# Antibody Fv design against the Microscilla marina WYL domain-containing protein

Target sequence: MKHSFGLYISETPPETVVLSMNHARAQYFKAQPLFDYDEQHVLIDNEQEFRLQKKLIINYELMMELAKLGASVKVLAPKSLQTQLKQYLAAAMSQYP

Starting Fv, with heavy (HC) and light (LC) chains each numbered sequentially: VH: EVQLVESGGGLVQPGGSLRLSCAASEFTISDYYMSWVRQAPGKGLEWVSVIYRAGSTYYADSVKGRFTISRDSSKNTLYLQMNSLRAEDTAVYYCARIDYNTYMDYWGQGTLVTVSS VL: DIQMTQPPSPLFASVGDRVTITCRASQSVYLVMAWYQQKPGKAPKLLIYKIDSLESGVPSRFSGSGSETEFTLTISSLQPDDFATYYCQQYYNGKWTFGQGTKVEIK

Predicted complex (target, then binder):
Amino acid sequence: MKHSFGLYISETPPETVVLSMNHARAQYFKAQPLFDYDEQHVLIDNEQEFRLQKKLIINYELMMELAKLGASVKVLAPKSLQTQLKQYLAAAMSQYP
Amino acid sequence: EVQLVESGGGLVQPGGSLRLSCAASEFTISDYYMSWVRQAPGKGLEWVSVIYRAGSTYYADSVKGRFTISRDSSKNTLYLQMNSLRAEDTAVYYCARIDYNTYMDYWGQGTLVTVSS
Amino acid sequence: DIQMTQPPSPLFASVGDRVTITCRASQSVYLVMAWYQQKPGKAPKLLIYKIDSLESGVPSRFSGSGSETEFTLTISSLQPDDFATYYCQQYYNGKWTFGQGTKVEIK
Repeated sequence: MKHSFGLYISETPPETVVLSMNHARAQYFKAQPLFDYDEQHVLIDNEQEFRLQKKLIINYELMMELAKLGASVKVLAPKSLQTQLKQYLAAAMSQYP
Repeated sequence: EVQLVESGGGLVQPGGSLRLSCAASEFTISDYYMSWVRQAPGKGLEWVSVIYRAGSTYYADSVKGRFTISRDSSKNTLYLQMNSLRAEDTAVYYCARIDYNTYMDYWGQGTLVTVSS
Repeated sequence: DIQMTQPPSPLFASVGDRVTITCRASQSVYLVMAWYQQKPGKAPKLLIYKIDSLESGVPSRFSGSGSETEFTLTISSLQPDDFATYYCQQYYNGKWTFGQGTKVEIK
């Protein structure tokens, strides 16, 4: 019998995630945000760039949602998320000649 | 030109209250984040409070529960209500505008608050 | 909470000197950094935003750089008008934090 009950005491602390997108893509993100945010999380919101900063738990779901956005959203931080996303996309690209 | 003019500073005893005003011209204050920043005599700058465009407010830990930021859009004026004043609140208080890039692009000339027995 | 430290202070310099002012963050996190100039009895004035972007009307002898925990303001050739106190400022997790300031004084 497998049970990780005694081993399931790990809580991943939130990390500061920074996302950047151009103004046009920002309108779609604002209409259907990937996560809840408010004005304190907005670093830049001008005619060229929308940039968000929020402490988030980085998990598989977040990485998958960012991967779905492809080049529409850039991860500026943290480096661990950049690395995970880069590795995921590179593995996907390697399936095609 | 964008202008911010602070008023309402003065001498007050510890435990007292004071309300600062900041009259804005050449822009609508509800279109921007607005902030109070203070500077104790001979010291550096310390952020005090912000009111965001949607009206939510945030405070530095040193003033939380004692100070209240507010605005009156009909008068284009920012306020800081300061209660339970302490000697360490003695400072020049600046009104500052924060634009869409989270930096303080315009400042008033400040108003002095002195908290002394 | 992120602390910003600005050593050394005061900084003595002569007209024409290249002056570099440092600002160090207490943690290695992503930061949006600005630099302000303040003269005695005056309000601060924005010089640099987004680490290295020059505010309109600021002379090109001012420049900013840095990343992670170390940020710099450089004055390529100090002018008489540049003797002032300089503050770095960051915004992180809903809070604005200033360095303690670096006063540039005549040598």

All structures and binding outcomes here are computed predictions, not assay results.

## The loops around target E39, Q40 and L43

Trial 1 pairs HC Y58Q with LC Y91S. HC Y58 lies against target Q40 and hydrogen-bonds to it, while LC Y91 bonds to the Q40 backbone and rests on target L43. With both mutations in place, predicted binding falls sharply. No reliable pose emerges, so the loss of aromatic packing is only a plausible cause.

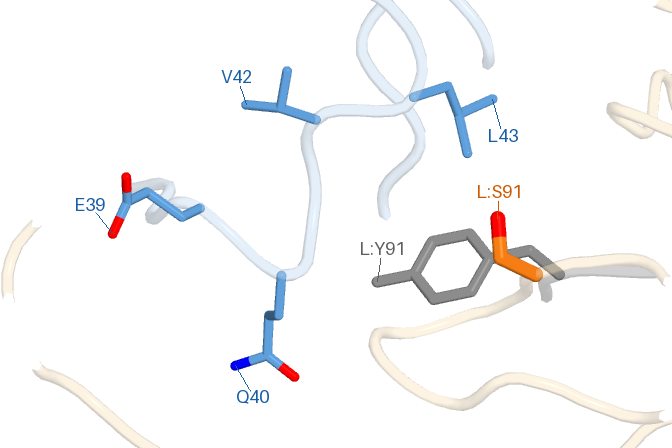
LC Y91S near target E39, Q40, V42 and L43, with the old side chain gray, the new one orange and target residues blue. In every panel, a dashed line is a polar contact in that particular model; the text counts only contacts that most of the models share.

Trial 2 makes HC G55N and HC N101L, at positions that graze target E39 and target L43 and I44, respectively. Relative to the starting Fv, still the working design, modelled binding deteriorates badly. The variant cannot be placed with confidence, so contacts offer no explanation.

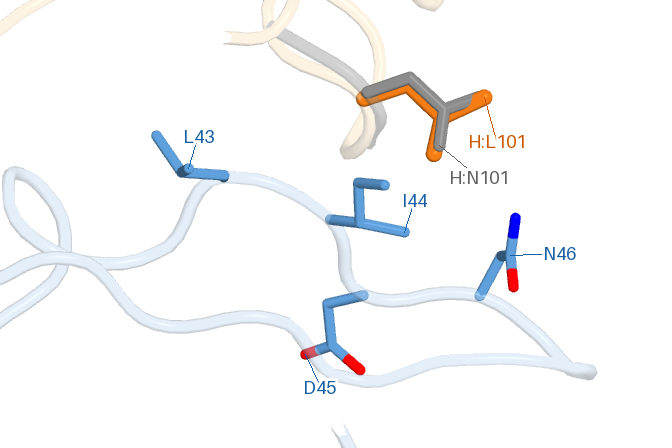
HC N101L beside target L43, I44, D45 and N46.

Trial 3 combines HC A54Y and LC G94I. The alanine's backbone bonds to target E39, and the glycine brushes target Q40. One would expect this variant to bind far more weakly than the working design. Its pose is uncertain, though either bulky replacement could crowd the interface.

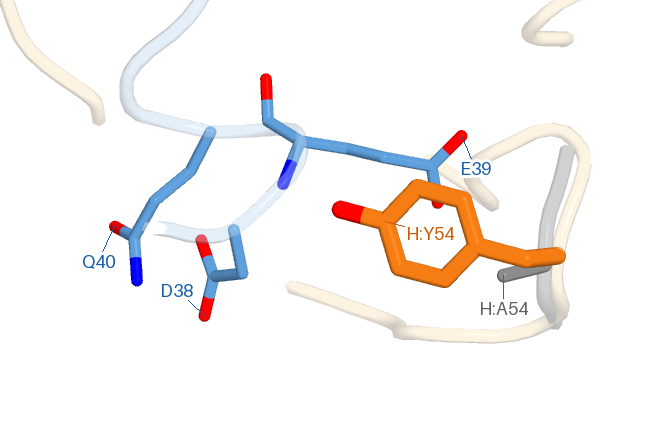
HC A54Y, overlaid on the earlier design's pose, with target D38, E39 and Q40.

Trial 4 introduces HC R53N, Y100L and N101Y with LC Y91R. HC R53 holds target E39 by a salt bridge and a backbone hydrogen bond, HC Y100 and N101 skim target L43 and I44, and LC Y91 spans target Q40 and L43. With these mutations, predicted binding drops steeply. There is no dependable pose to assign blame from, and the starting Fv remains the working design.

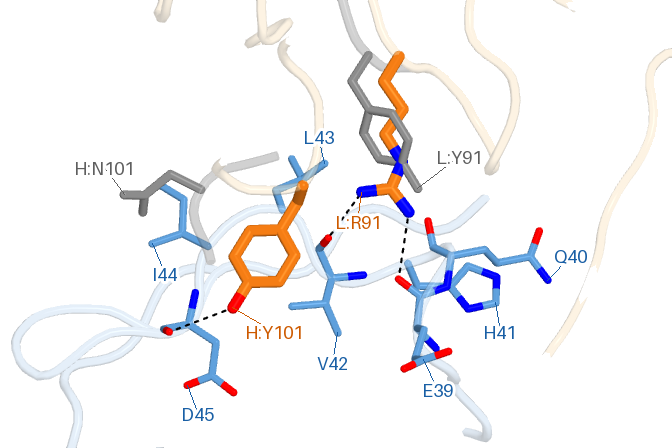
LC Y91R and HC N101Y along target residues E39 through D45.

## HC CDR3 and its neighbours along target E39 to D45

Trial 5 makes HC T102N and LC L31G. The threonine leans on target L43, while the leucine has no lasting target contact. Modelled binding improves, and this becomes the working design.

HC N102 now hydrogen-bonds to the backbone of target V42 and L43, and HC N101 to that of target D45. LC G31 grazes target R51, while LC Y30 trades its side-chain contacts with R51 for a backbone bond and reaches target T16. The HC R53 salt bridge disappears. An amide plausibly suits the target's exposed backbone, but neither mutation is tested alone.

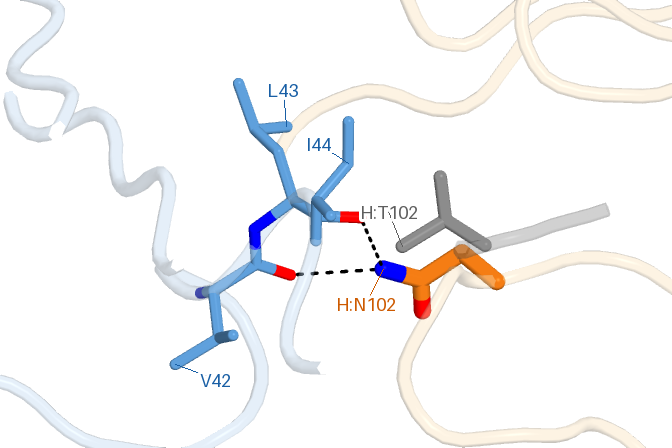
HC T102N with target V42, L43 and I44.

Trial 6 brings HC Y52W, A54S, Y100G and Y103E. Beforehand, HC Y52 covers target E39 and Q40, HC A54 bonds to E39 through its backbone, HC Y100 rests on target D45, and HC Y103 has no stable target partner. One would expect tighter binding from this variant, and all four mutations carry forward.

HC W52 covers the same residues, HC S54 adds a hydroxyl bond to target E39, and HC G100 pairs backbone to backbone with target D45. These bonds may outweigh the loss of HC Y58's packing on Q40 and HC N101's bond to D45.

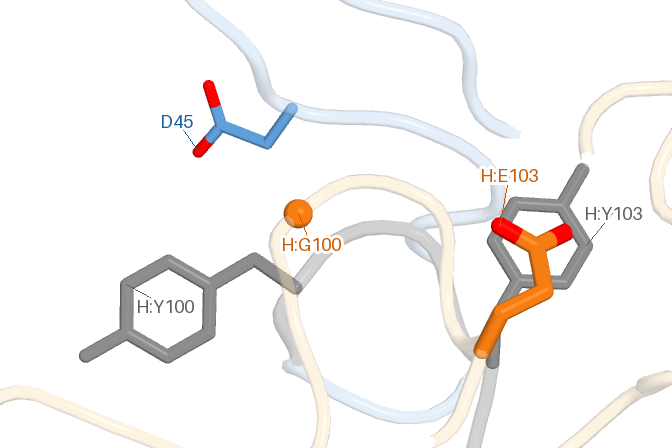
HC Y100G and Y103E with target D45.

Trial 7 joins HC D99G, which has no persistent target contact, with LC N93D, where the asparagine bonds to target Q53. With both in place, predicted binding rises, and the working design takes them on. LC D93 bonds to target Q40 as well as Q53, and HC Y58 settles back against Q40. A carboxylate suits glutamine's amide donors, although the glycine could also help by relaxing its loop.

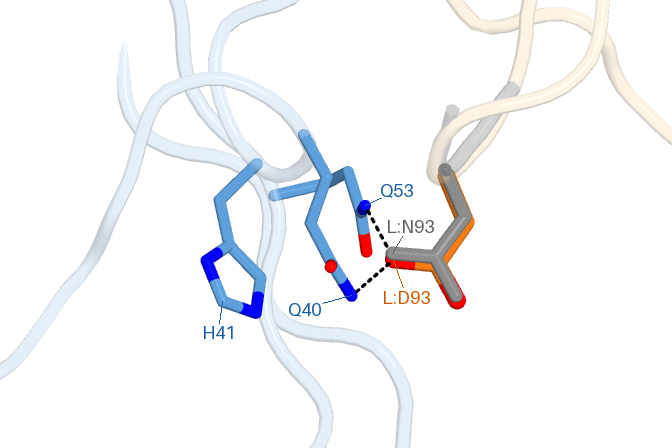
LC N93D with target Q40, H41 and Q53.

## The target's strands, from T16 to A77

Trial 8 makes HC Y58R and LC Y30F. HC Y58 engages target Q40, while LC Y30 lies across target T16, V18 and A77 and bonds through its backbone to target R51. Modelled binding is essentially unchanged, and the working design stands. LC F30 keeps those contacts, suggesting the hydroxyl is dispensable. HC R58 still bonds to Q40 but no longer packs there.

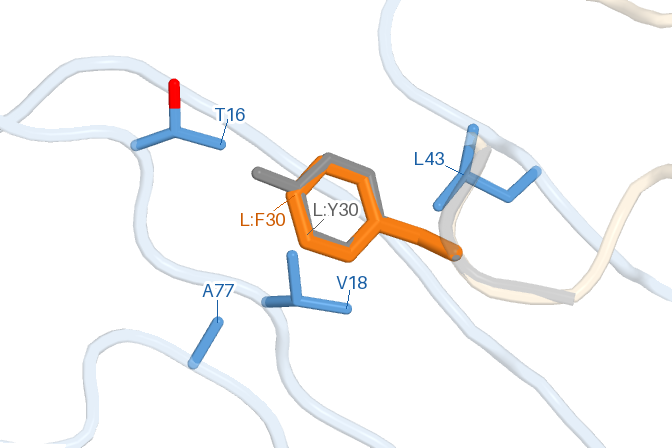
LC Y30F with target T16, V18, L43 and A77.

Trial 9 combines HC M104F with LC M33L, Y92T and K95T. Only LC Y92 steadily touches the target, packing and hydrogen-bonding at T16 and Q53. The variant is expected to bind about as tightly as the working design and is not adopted. LC T92 only brushes target Q53, and LC D93 loses its bond there, but LC Y30 gains packing on Q53, perhaps compensating.

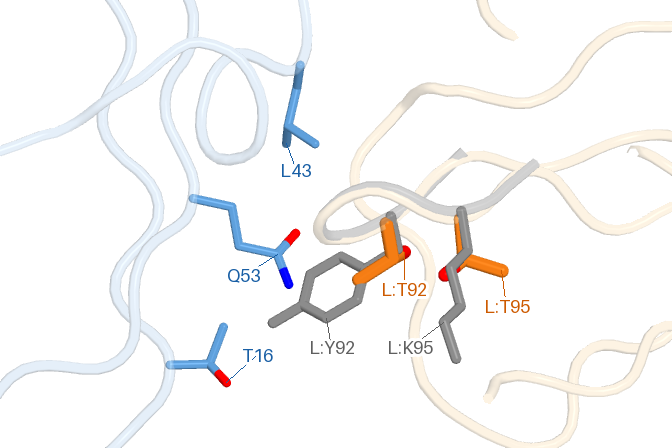
LC Y92T and K95T with target T16, L43 and Q53.

Trial 10 tries HC G100I and LC G94A. The first glycine pairs with the backbone of target D45, and the second lightly touches target Q40. With these mutations, predicted binding falls a long way. HC I100 keeps the backbone bond and reaches target N46, LC A94 still just brushes Q40, and LC K50 loses its salt bridge to target E49 along with its unfavourable closeness to target R51. These shifts hardly explain so large a drop, so loop strain may contribute.

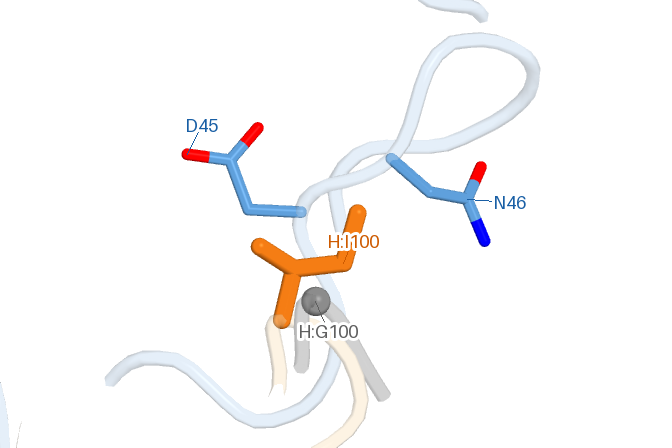
HC G100I with target D45 and N46.

## LC CDR3 and HC CDR2 around target Q40

Trial 11 makes LC Y30S, G31Y, D93Y and G94L. LC Y30 covers target T16, V18 and A77, LC D93 bonds to target Q40 and Q53, and the glycines skim target R51 and Q40. Against the working design, modelled binding deteriorates severely. LC Y31 takes over V18 and A77 as LC S30 disengages, but LC Y93 loses the aspartate's bonds. LC L94 presses on Q40 and HC Y58 lets go of it, suggesting crowding.

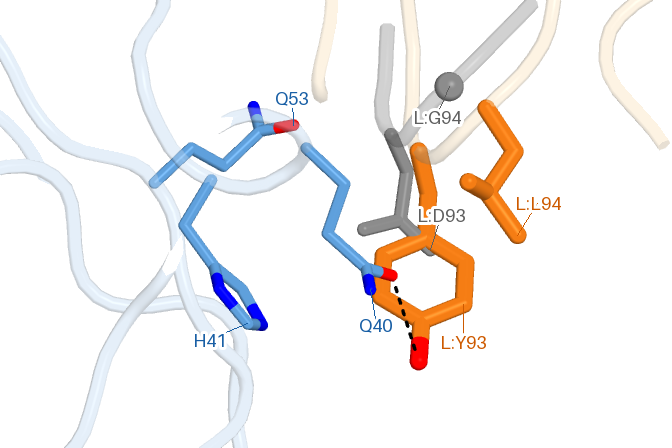
LC D93Y and G94L with target Q40, H41 and Q53.

Trial 12 pairs HC S54I with LC G94F. The serine bonds to target E39 through backbone and hydroxyl, and the glycine sits at the edge of target Q40. One would expect much weaker binding. HC I54 swaps the hydroxyl bond for packing, and HC R53 regains its E39 salt bridge. LC F94 lies on Q40, while HC Y58 loses that residue and LC Y92 loses its bond to target Q53. Bulk at LC 94 is again a suspect.

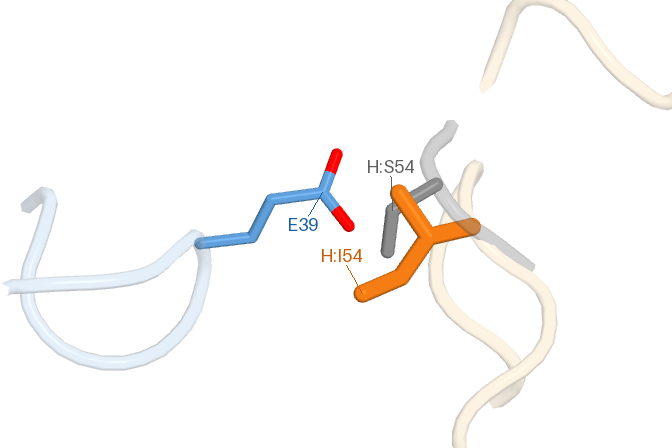
HC S54I with target E39.

Trial 13 makes HC R53D and LC Y91L. The arginine's backbone bonds to target E39, and the tyrosine links target L43 with the Q40 backbone. With both replaced, predicted binding drops heavily. HC D53 leaves the target, and HC Y33 and S54 lose contacts with E39, possibly through repulsion between the acids. LC L91 only grazes target V42 and L43, and a new backbone bond from LC G94 to Q40 apparently cannot compensate.

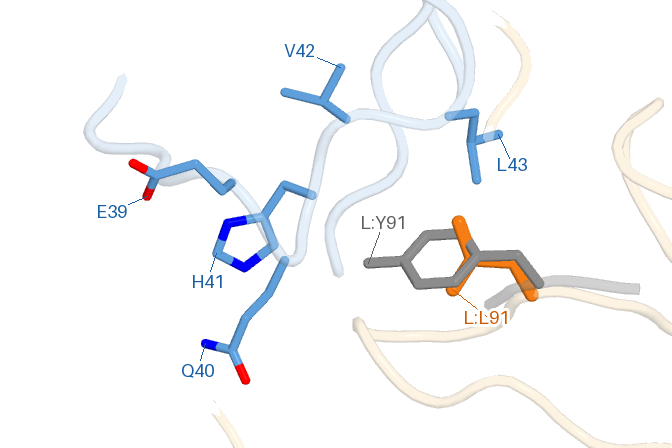
LC Y91L with target residues E39 through L43.

Trial 14 combines LC V32T and Y91H. Both original residues rest on target L43, and the tyrosine also bonds to the backbone of target Q40. Modelled binding worsens greatly. LC T32 keeps its packing, but LC H91 scarcely reaches target V42 and L43. HC Y58 loses Q40, while HC R53 gains a salt bridge to target D45. Histidine probably cannot reproduce the placement of tyrosine's ring and hydroxyl.

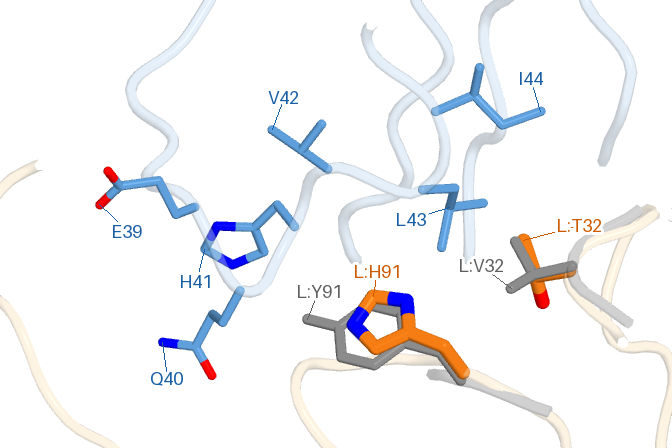
LC Y91H and V32T with target residues E39 through I44.

## The rim at target D38 and N46

Trial 15 makes HC S56L and Y58S. The serine brushes target E39, and the tyrosine packs and bonds at target Q40. The variant is expected to bind about as tightly as the working design, which stays. HC S58 disengages and LC D93 loses its Q40 bond, while HC L56 meets target D38. Either that packing compensates or HC Y58 matters less than its contacts suggest.

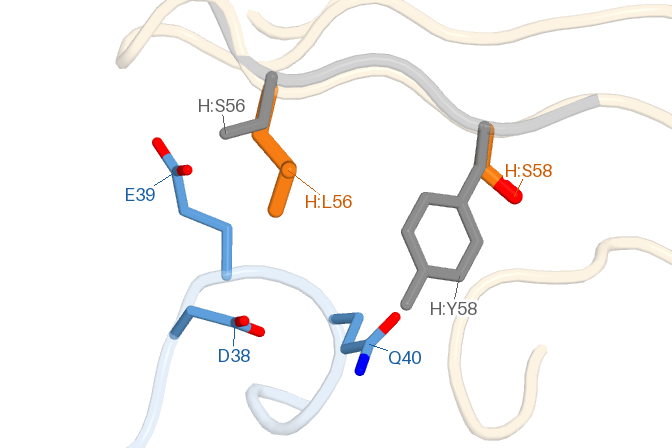
HC S56L and Y58S with target D38, E39 and Q40.

Trial 16 pairs HC S56K, at the fringe of target E39, with HC G100N, where glycine bonds to the backbone of target D45. With both in place, predicted binding stays about level, and neither is kept. HC K56 forms a salt bridge with target D38 and bonds to target Q40. HC N100 keeps the backbone bond and packs against target D45 and N46. The contacts do not explain the lack of gain, but glycine appears nonessential at HC 100.

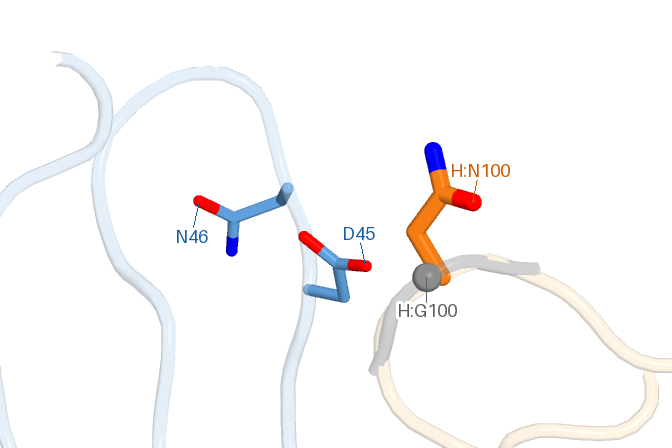
HC G100N with target D45 and N46.

## The whole interface

The best design comes from trial 7 and is predicted to bind far better than the start. It carries HC Y52W, A54S, D99G, Y100G, T102N and Y103E, with LC L31G and N93D.

Final Fv: VH: EVQLVESGGGLVQPGGSLRLSCAASEFTISDYYMSWVRQAPGKGLEWVSVIWRSGSTYYADSVKGRFTISRDSSKNTLYLQMNSLRAEDTAVYYCARIGGNNEMDYWGQGTLVTVSS VL: DIQMTQPPSPLFASVGDRVTITCRASQSVYGVMAWYQQKPGKAPKLLIYKIDSLESGVPSRFSGSGSETEFTLTISSLQPDDFATYYCQQYYDGKWTFGQGTKVEIK

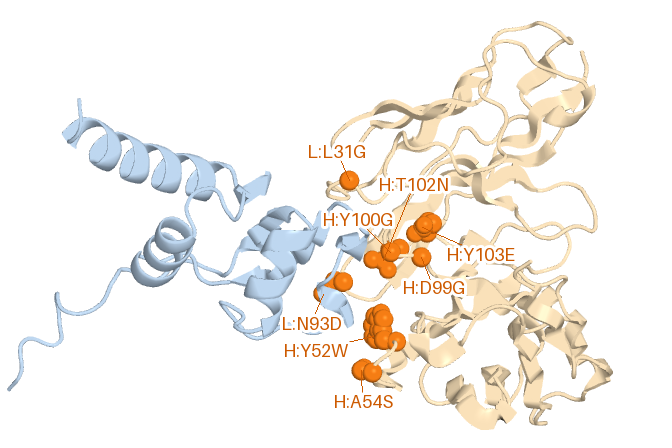
The final complex, with the target pale blue, the binder pale orange and side chains that differ from the start as orange spheres.

The predictions favor aromatic packing combined with hydrogen bonds along target E39 to D45. That means rings at HC 33 and 52 over E39, a small hydroxyl at HC 54, an amide at HC 102 facing the target backbone, and a carboxylate at LC 93 between target Q40 and Q53. HC 100 accepts glycine or asparagine, and LC 30 accepts tyrosine or phenylalanine over target V18 and A77. HC 56, HC 58 and LC 92 appear more forgiving.

Above all, the predictions favor keeping LC Y91 and LC G94. Every variant that replaces either is predicted to bind far worse, even with alanine at LC 94, although each also carries other mutations. An acid at HC 53 or a bulky residue at HC 54 looks risky too, but these appear only alongside changes to LC Y91 or G94.